Minibinder design against MtrR

The target is the bacterial HTH-type transcriptional regulator MtrR.

Target sequence: MGRPRASAEIRRQQILAAAKRCFRRKGYAPTTMDEIAAEYGLSKGSIYWYYPSKKAVLTDLFQVWVEETLNRVITDIGDIPSARDKLIAMGEFFARSLHEDIELYMSTGT

Starting binder sequence: SRKEKIMSAFKKIVYYALNIIKYYPLLKITKKELEEDEDNEELEEEKEELEKILKKNKKKLAEALIEFVELAQ

This is the structural model for those sequences.
């Protein structure tokens, strides 16, 4: 009953974790699909079953980041009573998240 | 309630802002790829789709900000 869909989703999550390690180590631009496959322990061709390109991998990393960050913002900021202070806190949170999360994927070497 | 509507608008602001942060780098990457492969129809289609997505999210963010300000005063 290991549902192909559940197994494939777990495999995608593991590929994303491997990609994150590669991007963190040397940046997005110099990282190759072969390196991501090697990092996870897949053969070169097998990764293309899940992702057609490095950009597709990055797209899913960003989507996971969006979902996680939305939950964190709502959890951390939602209880602030002032609407104005919510917006200020949101701005500070996004500035910090851009530096910590998006820079990791985009700016390290480009 | 008014508090629930304010929170709903706030969630929209966050969601659409995060999408802009997500898609803008993807558009930059695609434009750079097109500089190296100018006649690639798949890349051109991808660029156009990313531009549409960004335009939609920017519009939705603006709408959510207006809603939030109106609800908050």
């Amino acid at each position: 009953m290991g549902r192909p869909r559940a197994s494939a989703e777990i495999r995608r999550q593991q590929i994303l974790a491997a990609a994150k390690r590669c991007f963190r180590r040397k940046g997005y631009a110099p990282t190759t699909m072969d390196e991501i496959a090697a990092e996870y322990g897949l053969s070169k061709g097998s990764i293309y079953w899940y992702y057609p390109s490095k950009k597709a991998v990055l797209t899913d990393l960003f989507q996971v980041w969006v979902e996680e960050t939305l939950n964190r913002v709502i959890t951390d900021i939602g209880d602030i009573p002032s609407a104005r202070d919510k917006l200020i806190a949101m701005g500070e949170f996004f500035a910090r998240s851009l530096h910590e999360d998006i820079e990791l994927y985009m700016s390290t070497g480009t | 309630s008014r508090k629930e509507k304010i929170m709903s608008a706030f969630k929209k602001i966050v969601y659409y802002a995060l999408n802009i942060i997500k898609y803008y780098p993807l558009l930059k990457i695609t434009k750079k790829e097109l500089e190296e492969d100018e006649d690639n129809e798949e890349l051109e289609e991808e660029k156009e789709e990313l531009e549409k997505i960004l335009k939609k999210n920017k519009k939705k963010l603006a709408e959510a900000l207006i809603e939030f300000v109106e609800l908050a005063q």

All structures and effects described here come from computational prediction rather than measurement, and real binding may differ.

With F68Q, predicted binding is weaker than for the starting design. The binder's Phe68, in its second helix, lies against Ala83 and Leu87 of the target, whereas the glutamine variant cannot be placed on the target with confidence. A polar amide is probably a poorer match for this nonpolar patch than an aromatic ring, at least in the starting sequence, which remains the working design.

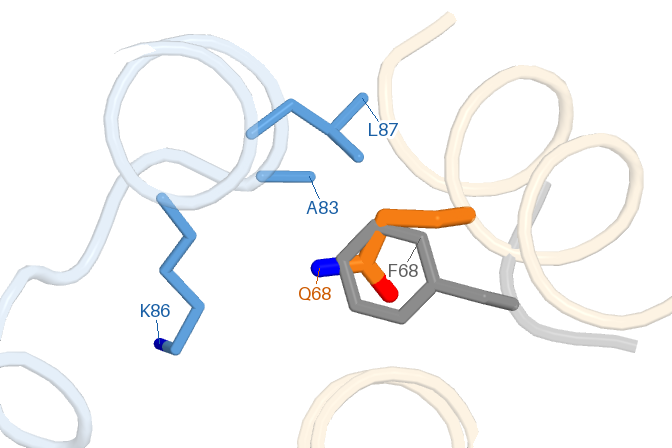
F68Q beside target Ala83, Lys86 and Leu87, with the old side chain in gray, the new one in orange and target residues in blue. Here and below, any dashes link polar atoms that lie close in one sampled model; the text follows the consensus of the predictions, so the two can differ.

K3Q is predicted to be harmless, with no real gain either. Position 3 lies near the beginning of the binder's first helix, and neither lysine nor glutamine keeps up a contact with the target from there. The substitution is not kept.

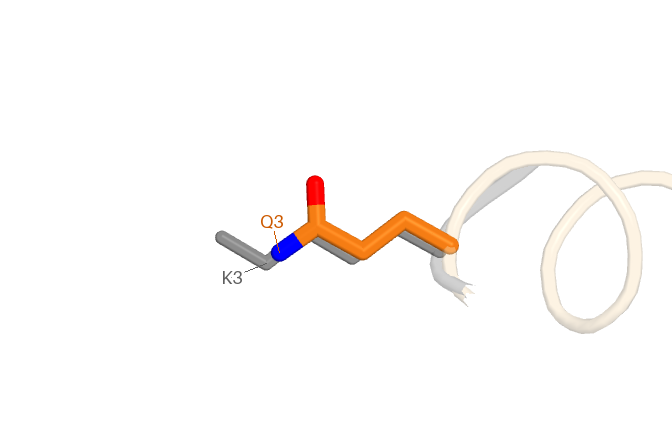
K3Q, with no target residue near enough to be shown.

Under K11Q the modelled interface deteriorates sharply. Lys11, in the binder's first helix, rests against target Ile74, and with glutamine there is no reliable bound arrangement. Lysine has a long hydrocarbon stem that can cover a nonpolar neighbor while its charged tip stays in water. Glutamine is shorter and neutral, so lost reach, lost charge or both may be responsible. Lys11 stays.

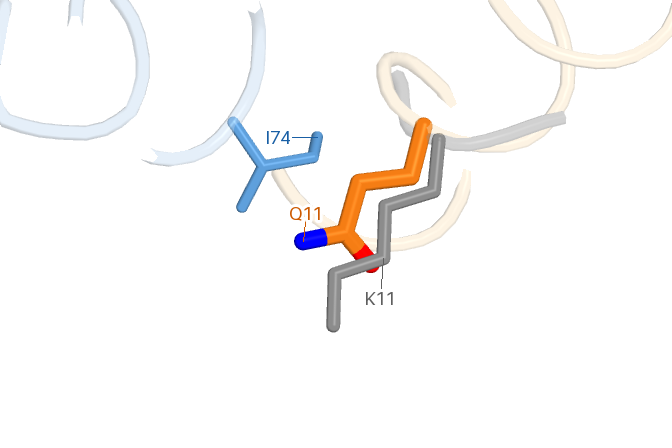
K11Q overlaid on the earlier design's pose, next to target Ile74.

I29S + F68M is predicted to be damaging. In the working design, the binder's Ile29 sits late in the first helix against target Tyr28, Lys55 and Met106, while Phe68 covers target Ala83 and Leu87. Serine offers little nonpolar surface, and methionine replaces a flat ring with a flexible chain. The variant's position on the target is uncertain, and the loss cannot be assigned to either substitution alone. Both are dropped.

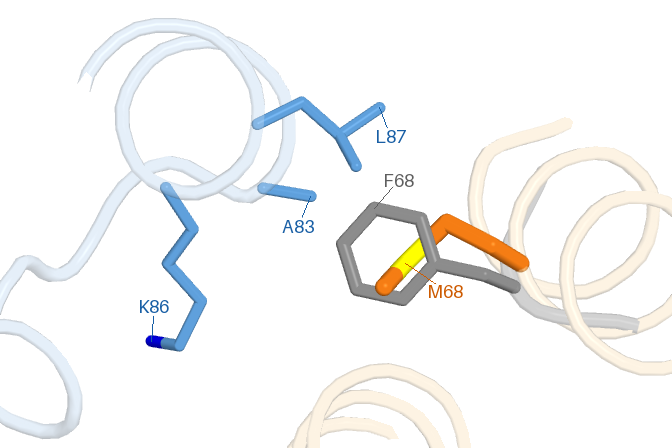
F68M overlaid on the earlier design's pose, with target Ala83, Lys86 and Leu87.

Predicted binding is much weaker for L18I + E46K, which yields no dependable model of the complex. The binder's Leu18, midway along the first helix, normally nestles among target Trp65, Val66, Thr69, Leu70 and Phe94, and Glu46 in the second helix forms a salt bridge with target Lys55. Isoleucine branches closer to the backbone and may fit that pocket badly, while lysine at 46 would turn an attraction into a repulsion. Either could account for the result, and neither is kept.

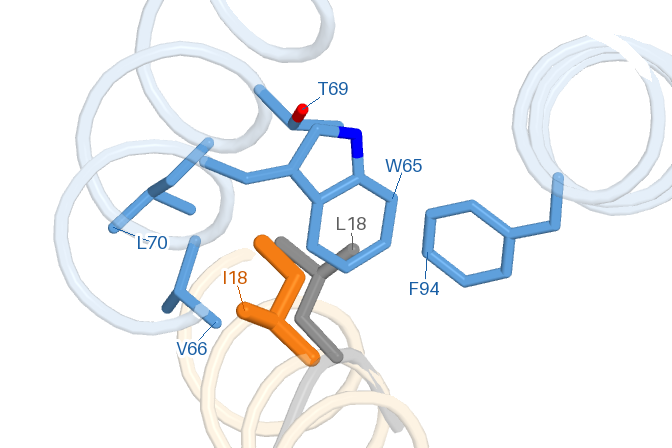
L18I overlaid on the earlier design's pose, among target Trp65, Val66, Thr69, Leu70 and Phe94.

K58E makes the modelled interaction much stronger. The contacts do not explain this, since position 58 in the binder's second helix has no lasting contact with the target as either lysine or glutamate. It lies in a lysine-rich stretch, so one possibility is that a negative charge eases repulsion within the binder and steadies the helix. This variant becomes the working design.

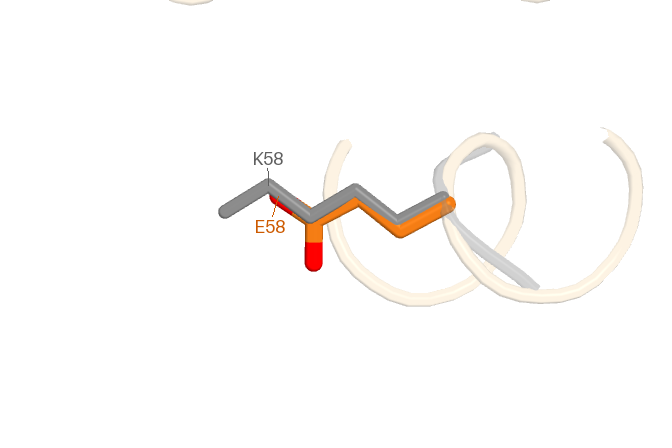
K58E, with no target residue close enough to appear.

The modelled interface improves with V14A + F68Y. Val14, in the binder's first helix, is tucked against target Leu70, Val73, Met90 and Phe94, which the smaller alanine only grazes. Tyr68 keeps the ring contacts with target Ala83 and Leu87 and adds a hydrogen bond to the backbone of Ala83. Elsewhere, the binder's Phe10 and Ile13 now reach target Leu87, and its Ile21 reaches target Phe94. The smaller residue may let the helix settle differently, and the new hydrogen bond may help anchor the second helix, but their shares cannot be separated. Both are carried forward.

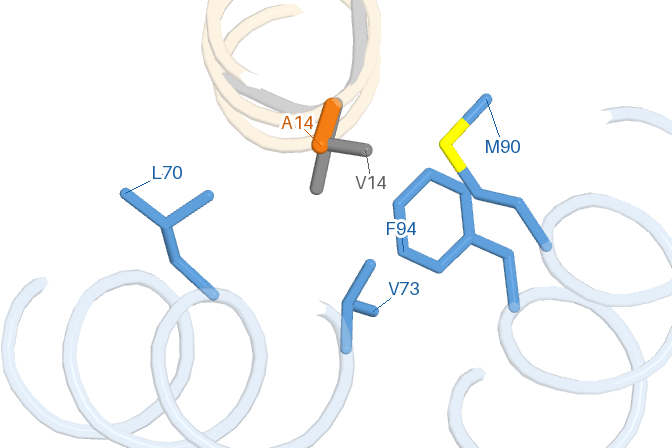
V14A facing target Leu70, Val73, Met90 and Phe94.

F10M weakens predicted binding. The ring of Phe10, in the binder's first helix, lies among target Val73, Ile77, Lys86, Leu87 and Met90. Methionine retains Lys86 and Met90 and picks up Gly78, but gives up Val73, Ile77 and Leu87, and the binder's Ile13 also loses touch with Leu87. Nonpolar character alone seems insufficient here, as a slim chain covers less of the pocket than a broad ring. The working design keeps Phe10.

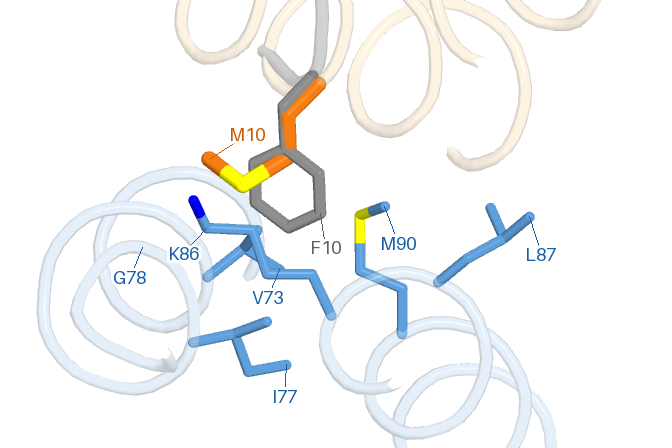
F10M with target Val73, Ile77, Gly78, Lys86, Leu87 and Met90.

L18K is predicted to be severely harmful and is discarded. The binder's Leu18 fills the largely nonpolar pocket formed by target Trp65, Val66, Thr69, Leu70 and Phe94, but with lysine the prediction no longer settles on a convincing complex. The likely reason is that the pocket suits the shape and hydrophobicity of leucine, and burying a charge there would be costly.

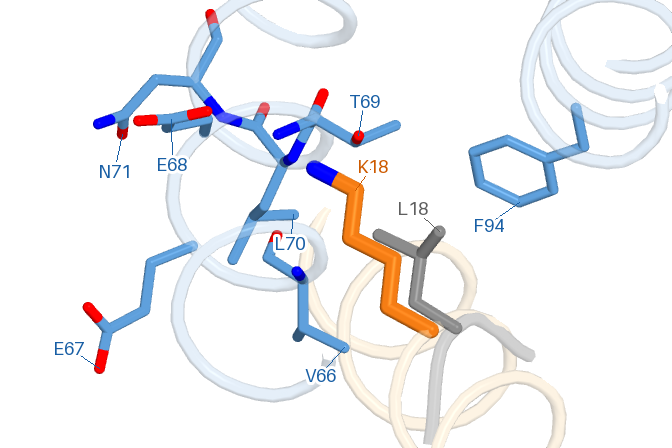
L18K overlaid on the earlier design's pose, near target residues including Val66, Thr69, Leu70 and Phe94.

With I29E, the modelled interaction gets far weaker. In the working design the binder's Ile29 leans on target Tyr28 and Met106, whereas the glutamate variant has no well-defined placement. An aromatic ring and a methionine presumably favor a nonpolar partner, and the nearby target Lys55 does not appear to compensate for putting a carboxylate there. Ile29 is retained.

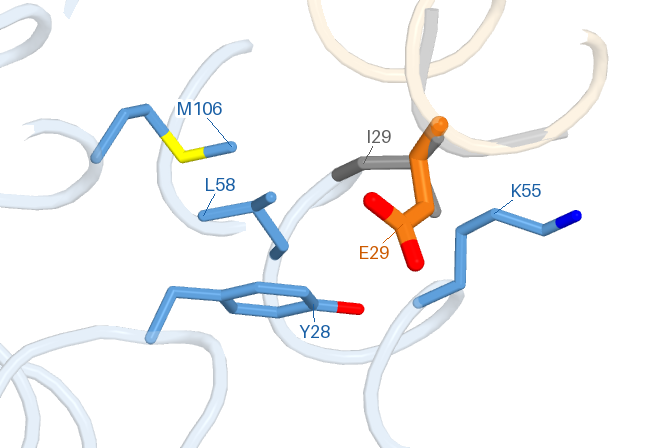
I29E overlaid on the earlier design's pose, with target Tyr28, Lys55, Leu58 and Met106.

P25L is predicted to be advantageous. Proline and leucine at this position in the binder's first helix both contact target Phe62. The variant actually loses the contacts of binder Ile21 with target Phe94 and of binder Leu26 with target Leu58, so the gain does not come from reaching more of the target. Leucine can donate the backbone hydrogen bond that proline lacks, which may make the helix more regular, and it offers Phe62 a larger nonpolar side chain. Leu25 joins the working design.

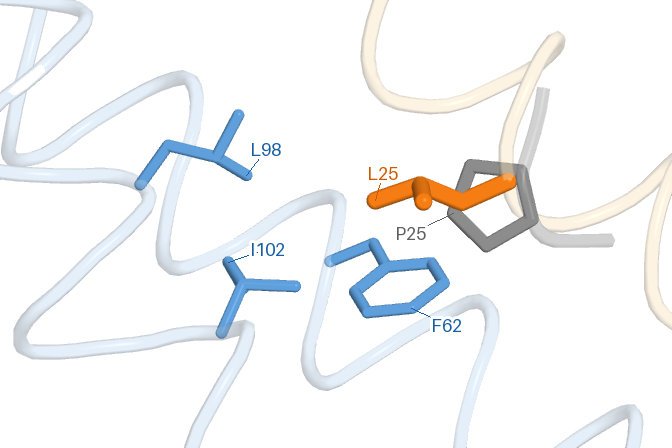
P25L near target Phe62, Leu98 and Ile102.

L54I leaves predicted binding essentially unchanged. Neither leucine nor isoleucine at this position in the binder's second helix engages the target consistently, and the binder appears to accommodate either shape. The working design keeps Leu54.

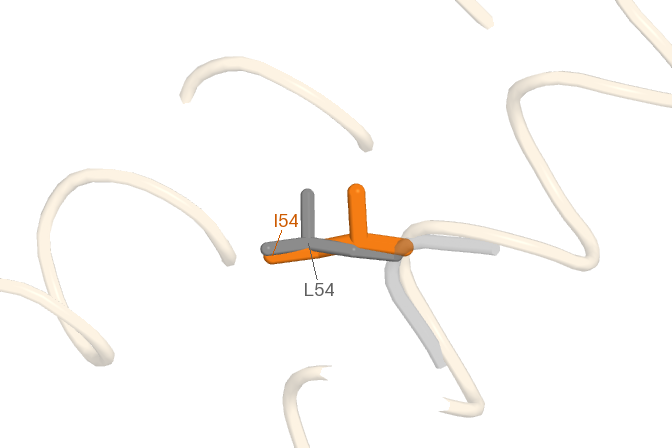
L54I, with no target residue within drawing range.

The modelled interface deteriorates greatly with F10N. Where the binder's Phe10 fits against target Val73, Ile77, Lys86, Leu87 and Met90, asparagine only brushes Ile74, Ile77, Lys86 and Met90. Binder Met7 also comes away from target Gly78, and a new contact between binder Leu65 and target Leu87 does not make up the difference. Together with the milder loss for methionine, this suggests that the pocket needs both bulk and hydrophobicity. Phe10 stays.

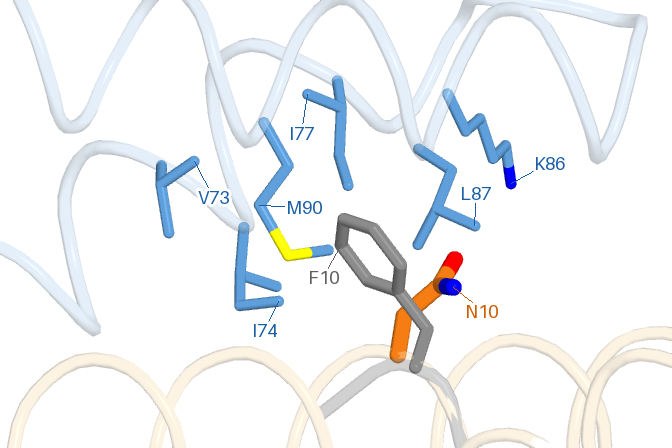
F10N with target Val73, Ile74, Ile77, Lys86, Leu87 and Met90.

D39G is predicted to be tolerated, without benefit. Position 39 is in the loop joining the binder's helices, where neither residue holds a contact with the target. Loops often accept the flexibility of glycine more readily than helices do. The substitution is not carried forward.

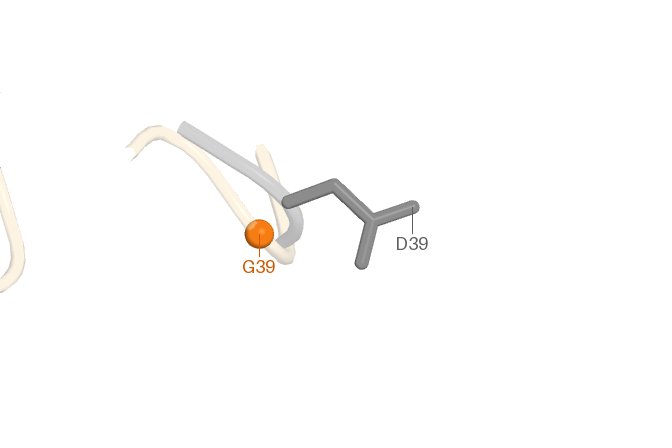
D39G, with no target residue nearby to display.

For K3Q + K11R, the modelled interaction is about as strong as that of the working design. Binder position 3 again stays clear of the target, and Arg11 rests on target Ile74 as lysine does. The binder's Phe10 gains a contact with Ile74, and its Tyr15 gains one with target Val66, to no net effect. Unlike glutamine, arginine preserves a long, positively charged side chain at position 11, which may be why it is accepted. The pair is not adopted.

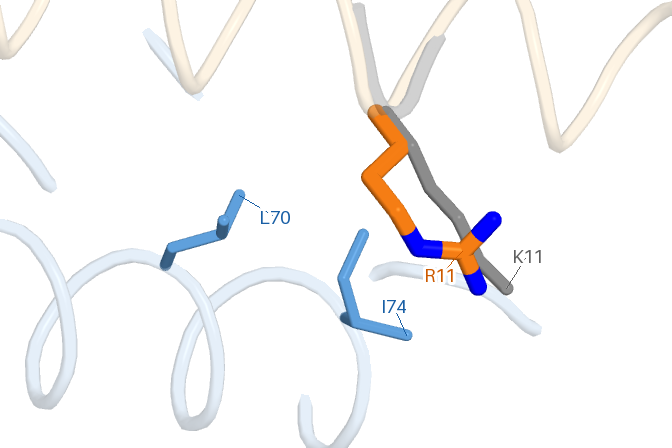
K11R beside target Leu70 and Ile74.

K11R on its own is likewise predicted to be neutral. Arginine extends to target Leu70 as well as Ile74, and the binder's Phe10 again picks up Ile74. This supports the reading that either long basic residue serves at position 11, and shows that extra contacts need not mean stronger predicted binding. The working design keeps lysine.

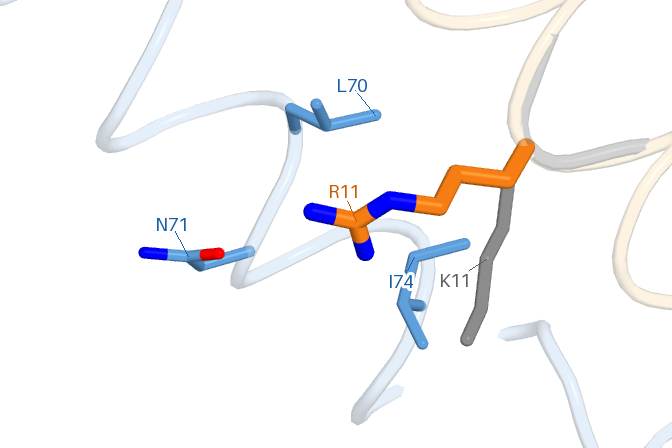
K11R with target Leu70, Asn71 and Ile74.

Y15F + I29T is predicted to be harmful. At position 15 in the binder's first helix, phenylalanine contacts target Leu70 just as tyrosine does. Thr29 keeps target Tyr28 but trades the Met106 contact of isoleucine for Lys55 and Leu58, while binder Leu26 regains target Leu58. A smaller, more polar residue at 29 is a plausible cause, in line with the serine and glutamate variants, although removal of the Tyr15 hydroxyl may also contribute. Neither substitution is kept.

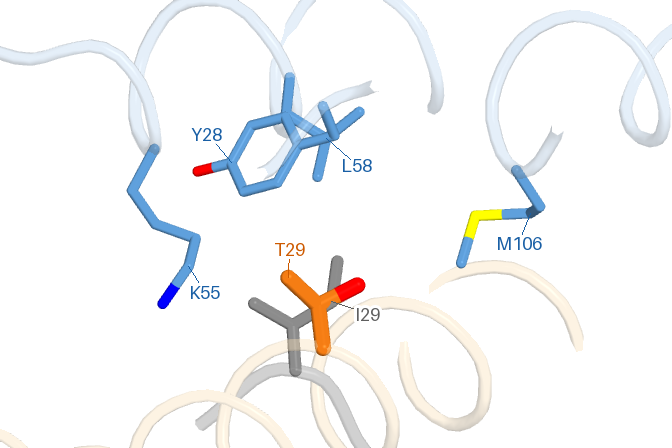
I29T with target Tyr28, Lys55, Leu58 and Met106.

Predicted binding falls steeply with F10M + L18V, and no trustworthy bound structure emerges. The binder gives up both the Phe10 ring in the pocket around target Val73, Leu87 and Met90, and the reach of Leu18 into the pocket around target Trp65, Leu70 and Phe94. F10M alone caused a smaller loss on an earlier working design, so the short, branched valine probably adds to the damage. The variant is set aside.

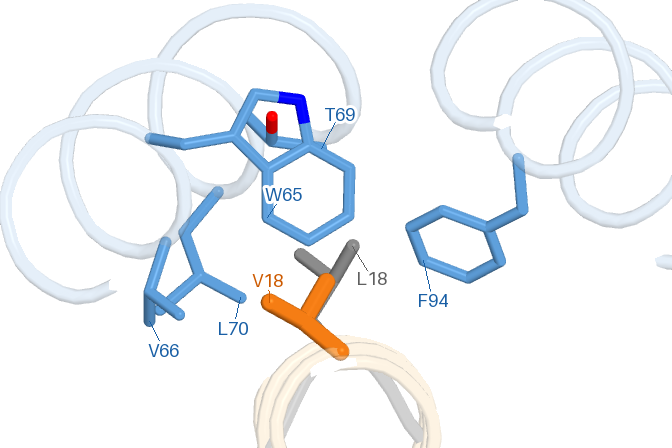
L18V overlaid on the earlier design's pose, among target Trp65, Val66, Thr69, Leu70 and Phe94.

Y68Q + A72G is predicted to be tolerated, with little change either way. Gln68 loses the tyrosine's hydrogen bond to target Ala83 and its contact with Leu87, and only skims Ala83. Gly72, at the end of the binder's second helix, gives up the alanine's faint contact with Ala83. Meanwhile, binder Phe10 trades target Val73 for Ala83, Ala14 sits more firmly on target Met90, and Met7 leaves target Gly78. Glutamine at 68 was damaging in the starting design, so the need for a ring there appears to depend on the rest of the binder. The pair is not adopted.

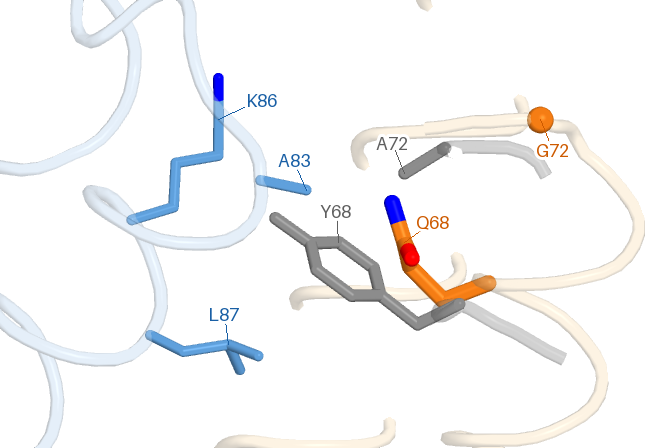
Y68Q + A72G near target Ala83, Lys86 and Leu87.

The best design overall is the working design carrying V14A + P25L + K58E + F68Y. Its predicted binding is much stronger than that of the starting design, and its interface is modelled with confidence.

Final binder sequence: SRKEKIMSAFKKIAYYALNIIKYYLLLKITKKELEEDEDNEELEEEKEELEKILKKNEKKLAEALIEYVELAQ

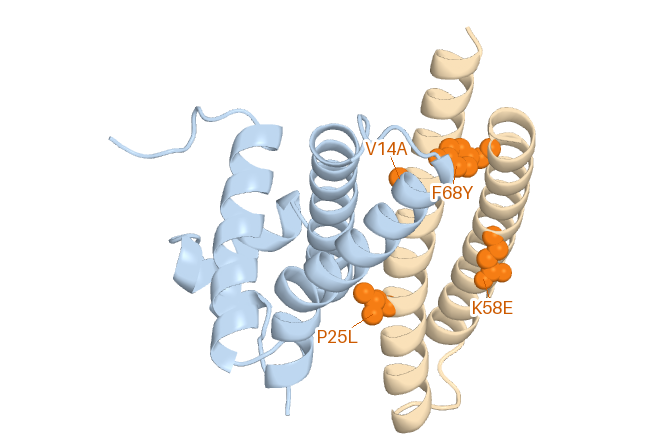
The whole final complex, with the target in pale blue, the binder in pale orange and the side chains that differ from the start as orange spheres.

For MtrR, the predictions favor a binder that lays a long helix with a nonpolar face along the target's hydrophobic surface. Binder position 10 wants a large aromatic side chain for the pocket of target Val73, Ile77, Leu87 and Met90. Position 18 does best with leucine among target Trp65, Val66, Leu70 and Phe94, and position 29 with the nonpolar isoleucine against target Tyr28 and Met106. Position 11 takes lysine or arginine over target Ile74, and leucine is preferred to proline at 25, beside target Phe62. Alanine at 14 and tyrosine at 68 are favored as a pair, although the ring at 68 is not indispensable in every context.

The final model also has binder Lys22 hydrogen bonding to target Gln63, and binder Thr30, Glu33 and Glu46 making polar contacts with target Lys55, though none of these positions was varied alone. Away from the interface, the predictions strongly favor glutamate over lysine at binder position 58 and are indifferent to the substitutions tried at 3, 39 and 54. They argue against slimmer or polar residues at 10, glutamine at 11 and charged residues at 18 or 29. On the less direct evidence of paired substitutions, they also discourage isoleucine or valine at 18, small polar residues at 29 and a positive charge facing target Lys55.